# Nanobody designs against a ribonuclease P protein

The target is the ribonuclease P protein component from Cycloclasticus.

Target sequence: MLTVLARKKNLSGARLGLAIAKKNVKRAVKRNAIKRVVRESFRQQKEHLSGYDFVILCRHKAASASKKELATSINRHWIRFMKSE

Starting nanobody, numbered sequentially along the chain: QVQLVESGGGLVQAGGSLRLSCAASGRIDSSYVRGWFRQAQGKEREFVATISASGRRTYYTNSVKGRFTISRDDATNTVYLQMNSLKPEDTAIYYCAASRRVAVNPGDWEDAVEYWGQGTQVTVSS

Co-folded model of the target and the binder:
């Protein structure tokens, strides 16, 4: 559904990029909904993600995912990342 | 332009060992995550292992844990895959790869890859 990529940076704080390709999620309303869910989840965890830039990729399955499914998926990625750091 | 060159592949009997090497050009510096993938005939390419830029964090696919070891030597810009206790199932073309990014789920790292090697054949006979 979602792929989360990270790069260590020499900057304070954390930054987020979203790569939601139109070919994977055709409807703009859905792309914007995904962006909002991911951005809100990142905002809640940002203090624990400092020192990294993140890129979120959407797979084709994200186009049919509910808001709850997306939130669960992205939150699970943040938890996994924080455990591995 | 070739940025990653694998070597050390070949034919080995089951239970044997091989060490693969992957030399990188200076364009791929010590800040890169390095790793290995493999592709058996008729199958999709699969993740094998990664090593972080610092060398402190390594990840392995389950089928190779305890048998394969990834390491890096930044002085020579080379990454190694030590393959022990080889099985016929390990027969594949092995590709080295490099990226500035890790994947939070290591099996998804293929999506992050910026540079691919040309591949080296490993054949494990019974």
């Amino acid at each position: 559904m979602l792929t989360v990529l990270a790069r260590k940076k020499n900057l304070s704080g954390a930054r987020l990029g979203l790569a939601i390709a139109k070919k994977n999620v055709k409807r703009a309303v859905k792309r914007n909904a995904i962006k909002r869910v991911v951005r809100e989840s990142f905002r809640q965890q940002k203090e624990h993600l400092s020192g990294y830039d993140f890129v979120i990729l959407c797979r084709h399955k994200a186009a049919s995912a509910s808001k709850k499914e997306l939130a669960t998926s992205i939150n699970r990625h943040w938890i996994r990342f924080m455990k591995s750091e | 332009q070739v940025q990653l060159v694998e070597s050390g592949g070949g034919l080995v009997q089951a239970g044997g060992s091989l060490r693969l090497s992957c030399a990188a050009s200076g364009r791929i510096d010590s800040s890169y995550v390095r790793g290995w993938f493999r592709q058996a005939q008729g199958k999709e390419r699969e993740f094998v292992a990664t090593i972080s830029a610092s060398g402190r964090r390594t990840y392995y696919t389950n089928s190779v844990k305890g048998r394969f070891t990834i390491s890096r030597d930044d002085a020579t810009n080379t990454v190694y895959l030590q393959m022990n206790s080889l099985k016929p199932e390990d027969t594949a073309i092995y590709y080295c790869a490099a990226s500035r990014r890790v994947a939070v789920n290591p099996g998804d790292w293929e999506d992050a890859v910026e540079y691919w090697g040309q591949g080296t054949q490993v054949t494990v006979s019974s």

Every structure and outcome here is a computed prediction, and no affinity has been measured.

## CDR3 opposite target T3 and R59

Relative to the starting nanobody, D111Y in CDR3 is predicted to bind better. The aspartate hydrogen-bonds to target T3, touches L57 and forms a salt bridge with R59. Tyrosine gives up those polar bonds and lies against all three, suggesting that broad contact is worth more here than the charge pair. Binder D108 also gains a hydrogen bond to T3, and binder R57 meets target S84. This design becomes the parent, the best so far and the base for further substitutions.

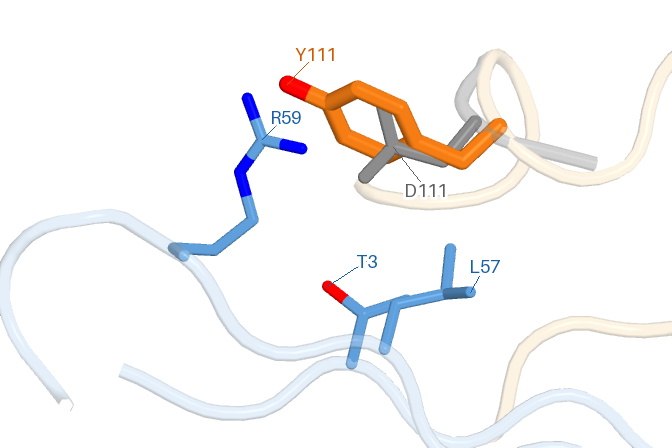
D111Y beside target T3, L57 and R59, with the old side chain gray, the new one orange and target residues blue. In every panel, a dashed line is a polar contact in that particular model; a bond that most other predictions lack is treated as absent in the text.

If Y111I is made, the binder is predicted to bind far worse. Isoleucine keeps the contact with target L57 but loses T3 and R59. Hydrophobicity alone seems insufficient, perhaps because a short, branched side chain cannot span what a flat ring does.

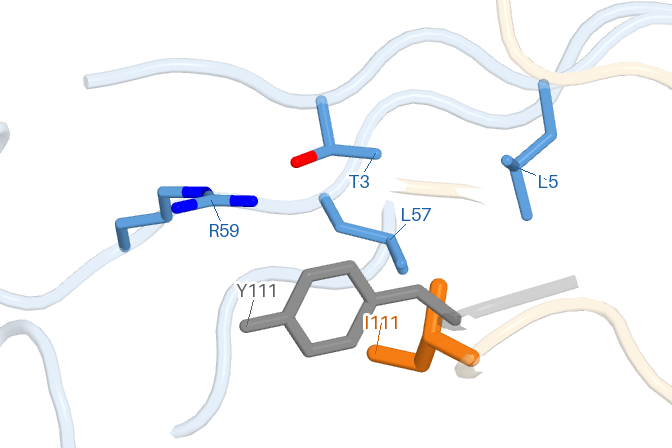
Y111I with target T3, L5, L57 and R59.

The Y111F variant performs on par with the parent in the predictions. Phenylalanine still rests on target T3 and R59, though no longer on L57. That points to the ring as the useful part, with the hydroxyl adding little. The parent keeps Y111.

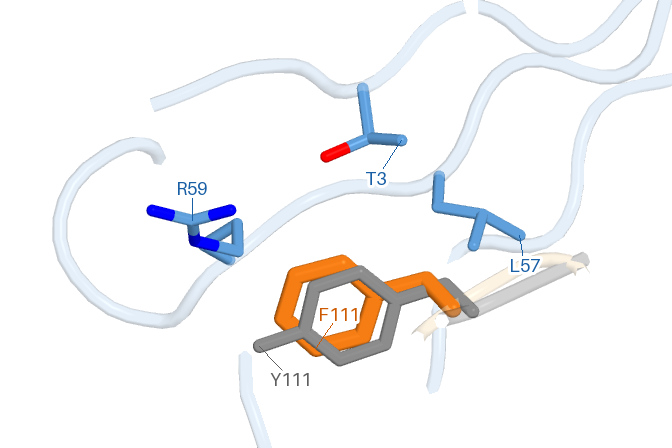
Y111F with target T3, L57 and R59.

## CDR3 along target L5 to R7

For R100E, predicted affinity is higher than the parent's. Binder R100 lies against target R7, putting two positive charges close together. Glutamate keeps the contact and turns a likely repulsion into a salt bridge. E100 joins Y111 in the new parent.

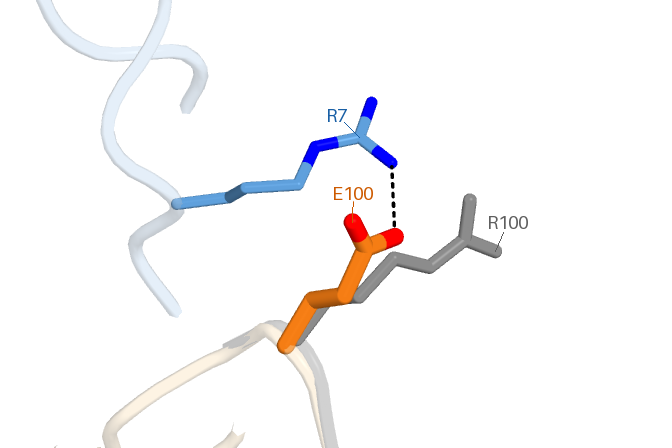
R100E next to target R7.

With E100L, the binder is expected to bind less tightly. Leucine still touches target R7 but cannot pair with its charge, so a purely nonpolar contact appears to be a poor replacement.

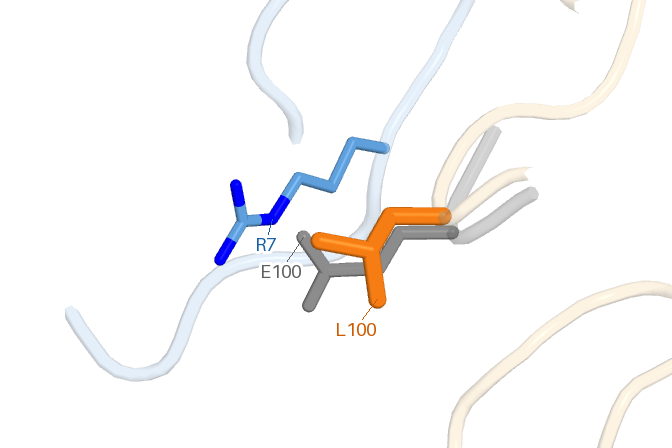
E100L next to target R7.

Swapping in R101V is predicted to leave a weaker binder. The arginine runs along target L5, A6 and R7, despite sharing R7's charge. Valine removes that repulsion but loses A6, and binder E100 no longer packs against R7. The longer side chain's reach probably outweighs its awkward charge.

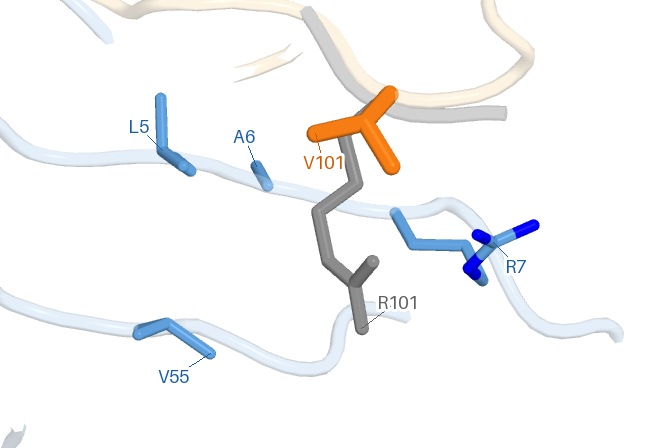
R101V with target L5, A6, R7 and V55.

## CDR3 between target T3 and R80

Relative to the parent, the reversion Y111D is predicted to bind worse. In this parent the ring rests on target T3, whereas aspartate touches only L57. Binder D108 loses its hydrogen bond to T3 as well, so the ring may help position its neighbor.

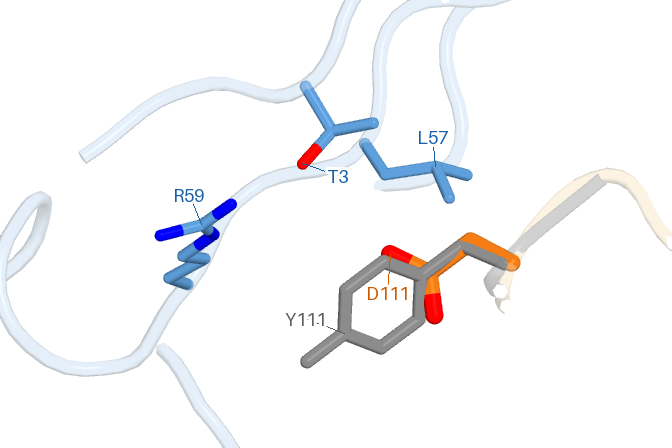
Y111D with target T3, L57 and R59.

If D108E is made, the binder is expected to bind worse. Both acids touch and hydrogen-bond to target T3, and both form a salt bridge with R59. The contacts do not explain the drop.

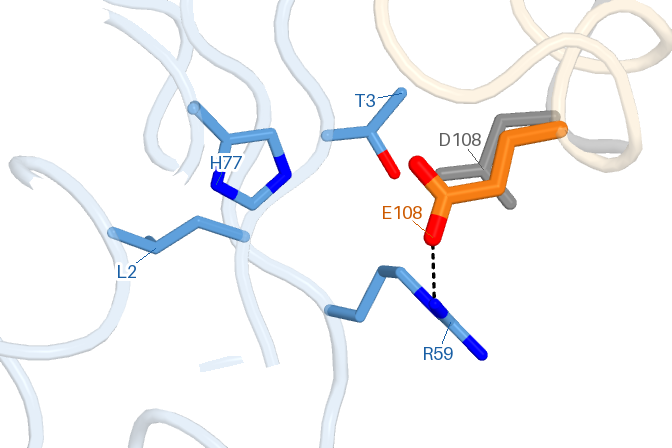
D108E with target L2, T3, R59 and H77.

The double variant N105G, D108G is predicted to perform far worse than the parent. Binder N105 only grazes target R80, while D108 engages T3 and R59. With both replaced, the model finds no reliable binding arrangement. Losing the D108 contacts could be responsible, as could the flexibility of two glycines, and this design cannot separate the causes.

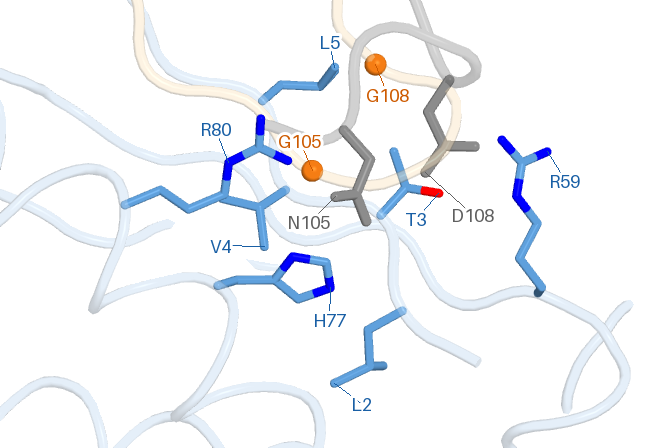
N105G and D108G with target T3, V4, R59, H77 and R80 among the surrounding residues.

For N105D, computed affinity is similar to the parent's. Aspartate, like asparagine, only brushes target R80, probably too lightly for the new negative charge to pay off. N105 stays.

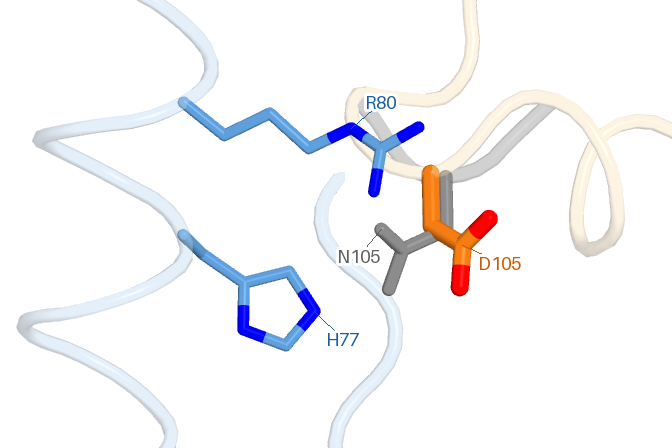
N105D near target H77 and R80.

## The CDR2 and CDR3 face

With E100Q and R101M together, the binder is expected to bind about as tightly as the parent. Glutamine touches target R7 without the salt bridge. Methionine keeps L5 and A6 but drops R7, ending the repulsion there. A loss and a gain may cancel, although neither substitution is tested alone. Neither is kept.

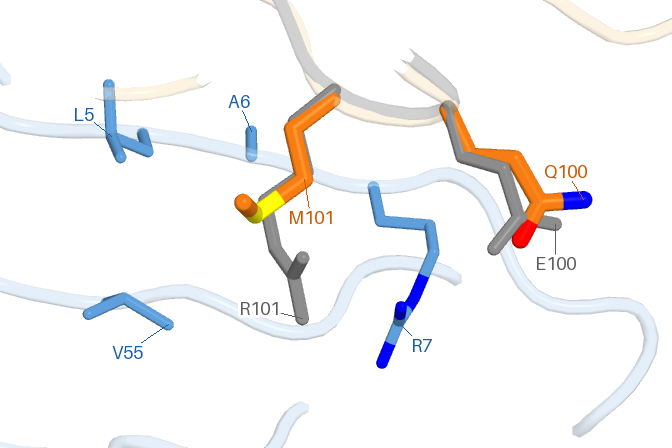
E100Q and R101M with target L5, A6, R7 and V55.

Swapping in A53S, in CDR2, should leave an equally good binder according to the prediction. Neither alanine nor serine makes a consistent contact with the target, so the added hydroxyl has no evident partner there. The parent is unchanged.

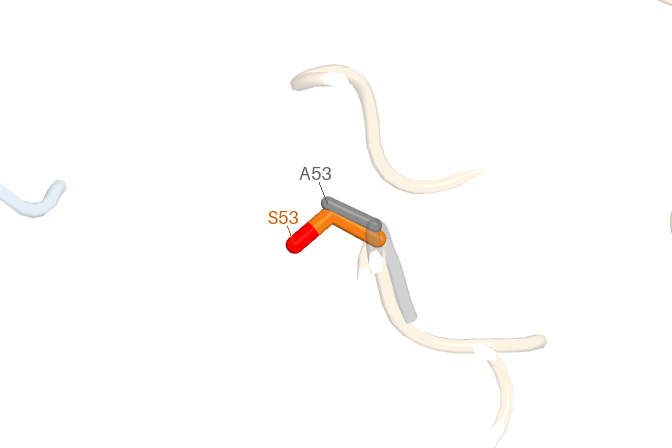
A53S, with no target residue near enough to be drawn.

Relative to the parent, V104A in CDR3 is predicted to bind far worse. Valine pairs backbone to backbone with target V4 and nestles among V4, H77, R80 and F81. Alanine keeps most of this, but trades packing on R80 for a backbone hydrogen bond.

The surroundings shift too. Binder V102 reaches target F81 and binder A103 makes a backbone hydrogen bond to R80, while binder R57 loses its bond to the S84 backbone and approaches the like-charged R80. A plausible reading is that alanine underfills the site and the rearrangement cannot compensate.

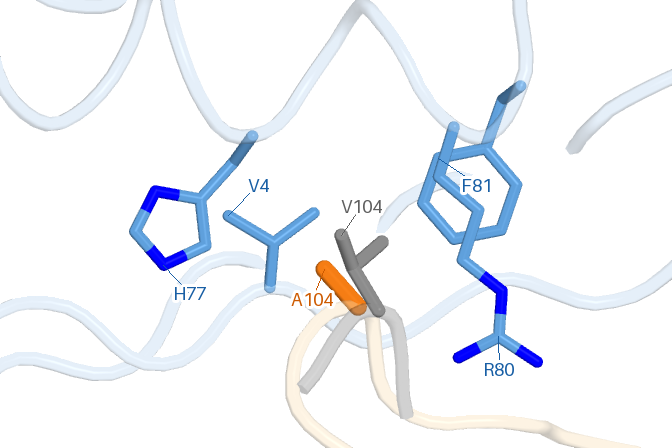
V104A among target V4, H77, R80 and F81.

If R101W and V102F are made together, the binder is predicted to bind better. Tryptophan keeps target L5, A6 and R7, sheds the positive charge, and extends to D53, F54 and V55 on another strand. Phenylalanine preserves valine's contact and backbone hydrogen bond with A6 while adding Y52, F81 and E85. Both rings cover more surface, but this design alone cannot divide the credit. The new parent carries E100, W101, F102 and Y111.

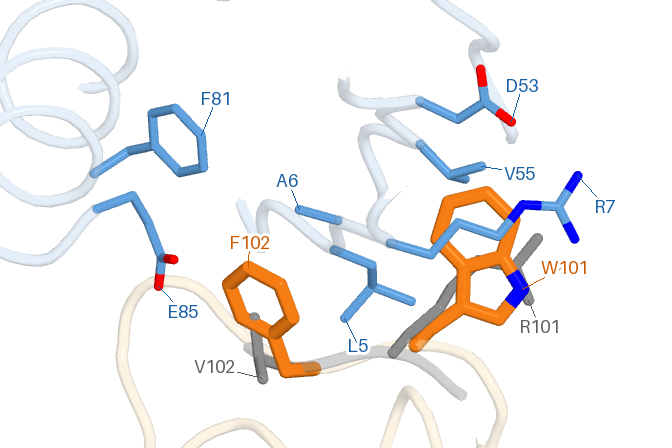
R101W and V102F with target L5, A6, R7, D53, V55, F81 and E85.

## CDR3 against the target's C-terminal helix

On this parent, the N105D variant again performs about the same in the predictions. Aspartate skims target H77 as well as R80, but both contacts are marginal, and N105 is retained.

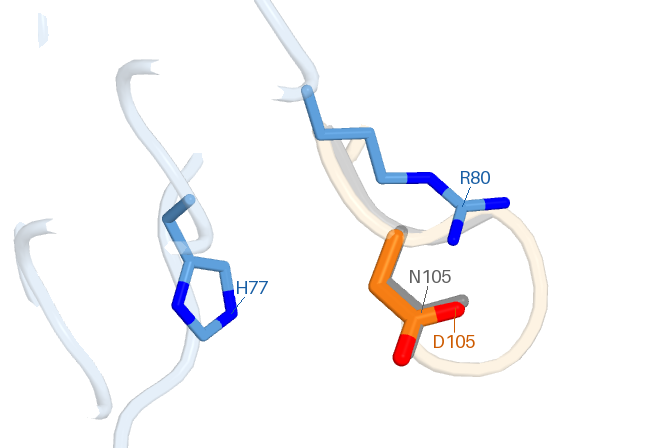
N105D beside target H77 and R80.

For F102L, predicted affinity is lower than the parent's. Leucine holds on to target A6, backbone bond included, but loses Y52, F81 and E85. Binder Y111 also loses the hydrogen bond it makes to R59 in this parent. Since W101 is unchanged, this suggests that the ring at 102 contributes in its own right.

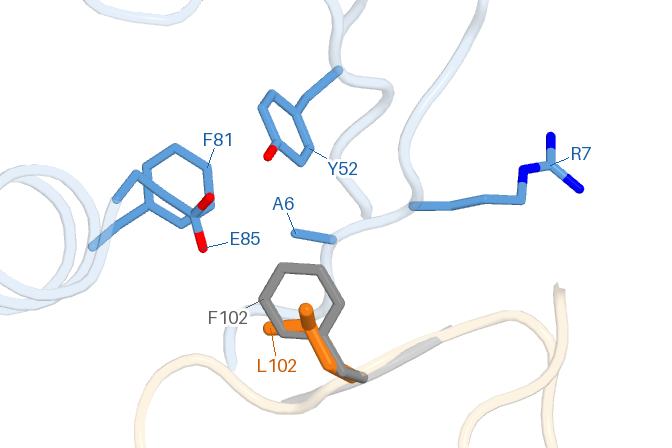
F102L with target A6, R7, Y52, F81 and E85.

With V104S, the binder is expected to bind far less tightly. Serine keeps the backbone pairing with target V4 and adds a hydrogen bond to H77, but valine's packing against V4, H77, R80 and F81 disappears. As with alanine, the likely problem is too little nonpolar bulk, which the extra hydrogen bond does not offset.

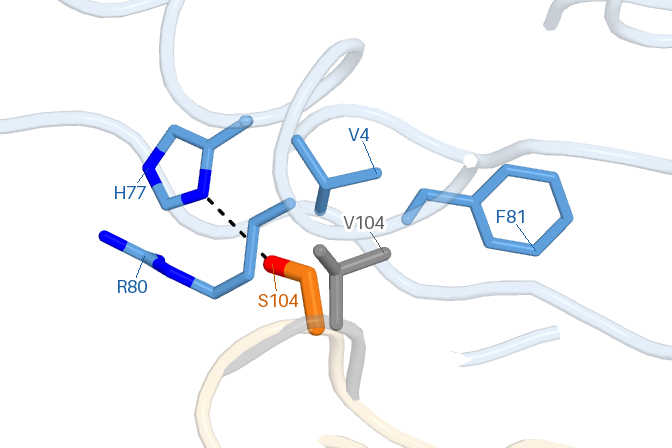
V104S among target V4, H77, R80 and F81.

Swapping in F102R and D108L is predicted to leave a far weaker binder. In the parent, F102 spans target A6, Y52, F81 and E85, and D108 touches and hydrogen-bonds to T3. The variant has no dependable modelled position on the target, so its contacts cannot be read. Placing a charge among aromatic residues and removing a hydrogen-bonding group could each hurt, but neither can be singled out.

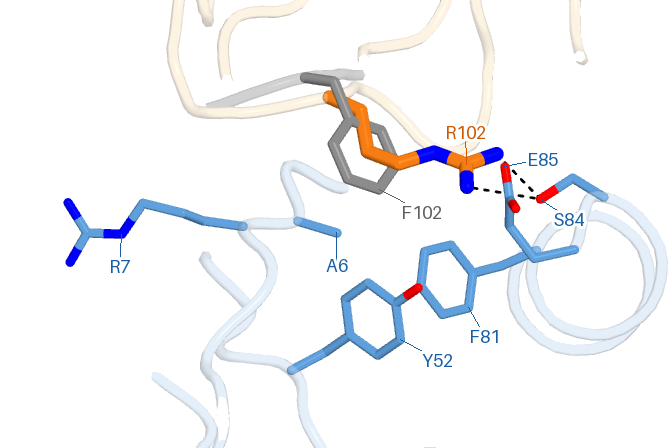
F102R with target A6, R7, Y52, F81, S84 and E85.

Relative to the parent, the double reversion F102V, Y111D is expected to bind worse. Valine contacts only target A6. Aspartate replaces the ring's packing on T3 and R59, and its hydrogen bond to R59, with the original T3 hydrogen bond, L57 contact and R59 salt bridge. Binder N105 gains hydrogen bonds to H77 and R80, while D108 loses hold of T3. The result fits the earlier single substitutions that remove either ring, and the recovered polar bonds apparently fall short of replacing them.

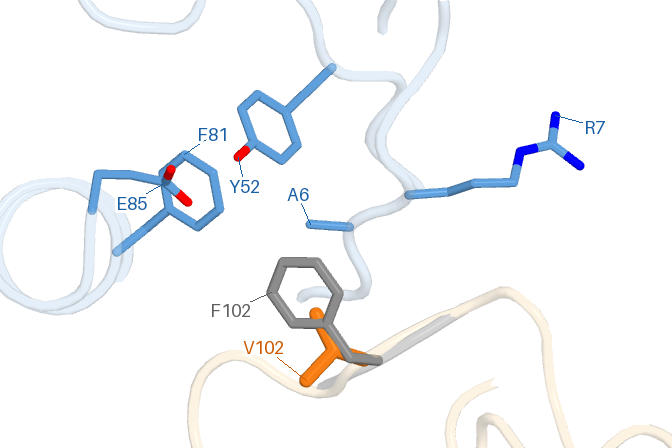
F102V with target A6, R7, Y52, F81 and E85.

## The whole interface

The best design carries R100E, R101W, V102F and D111Y. It is predicted to bind far better than the starting nanobody, and its interface is modelled with confidence.

Final sequence: QVQLVESGGGLVQAGGSLRLSCAASGRIDSSYVRGWFRQAQGKEREFVATISASGRRTYYTNSVKGRFTISRDDATNTVYLQMNSLKPEDTAIYYCAASEWFAVNPGDWEYAVEYWGQGTQVTVSS

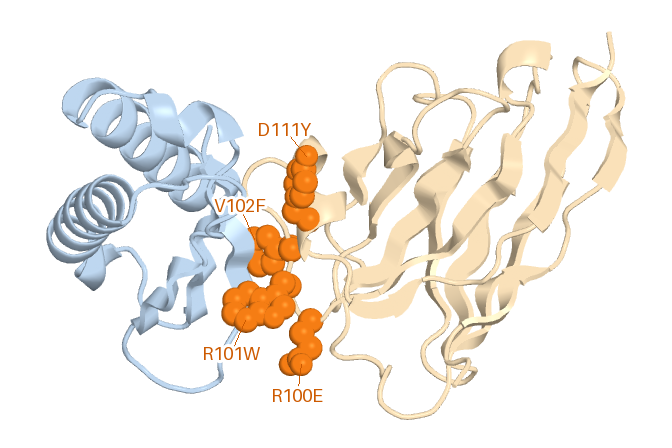
The final complex, with the target pale blue, the binder pale orange and the side chains that differ from the start as orange spheres.

The predictions favor a CDR3 that pairs with the target's N-terminal strand, through backbone bonds from binder 102 to A6 and from binder 104 to V4, and fills the space around it. Valine at 104 appears central, wedged between that strand and helix residues H77, R80 and F81. Large rings suit the other main positions: phenylalanine at 102 to reach target Y52 and F81, tryptophan at 101 (tested only together with a substitution at 102) to reach D53 through V55, and tyrosine or phenylalanine at 111 over T3 and R59.

The favored polar contacts are glutamate at binder 100 opposite target R7 and aspartate at 108 against T3. Glutamine at 100 holds level when paired with methionine at 101. Binder R57 on target S84 and binder A112 on target L5 complete the interface but are not varied, while binder 53 and 105 tolerate the conservative single substitutions tried.

The predictions argue against shrinking 104, using valine at 101, replacing the rings at 102 or 111 with smaller side chains, putting arginine or leucine at 100, and lengthening D108 to glutamate. Above all, they disfavor giving up close packing for an extra polar bond.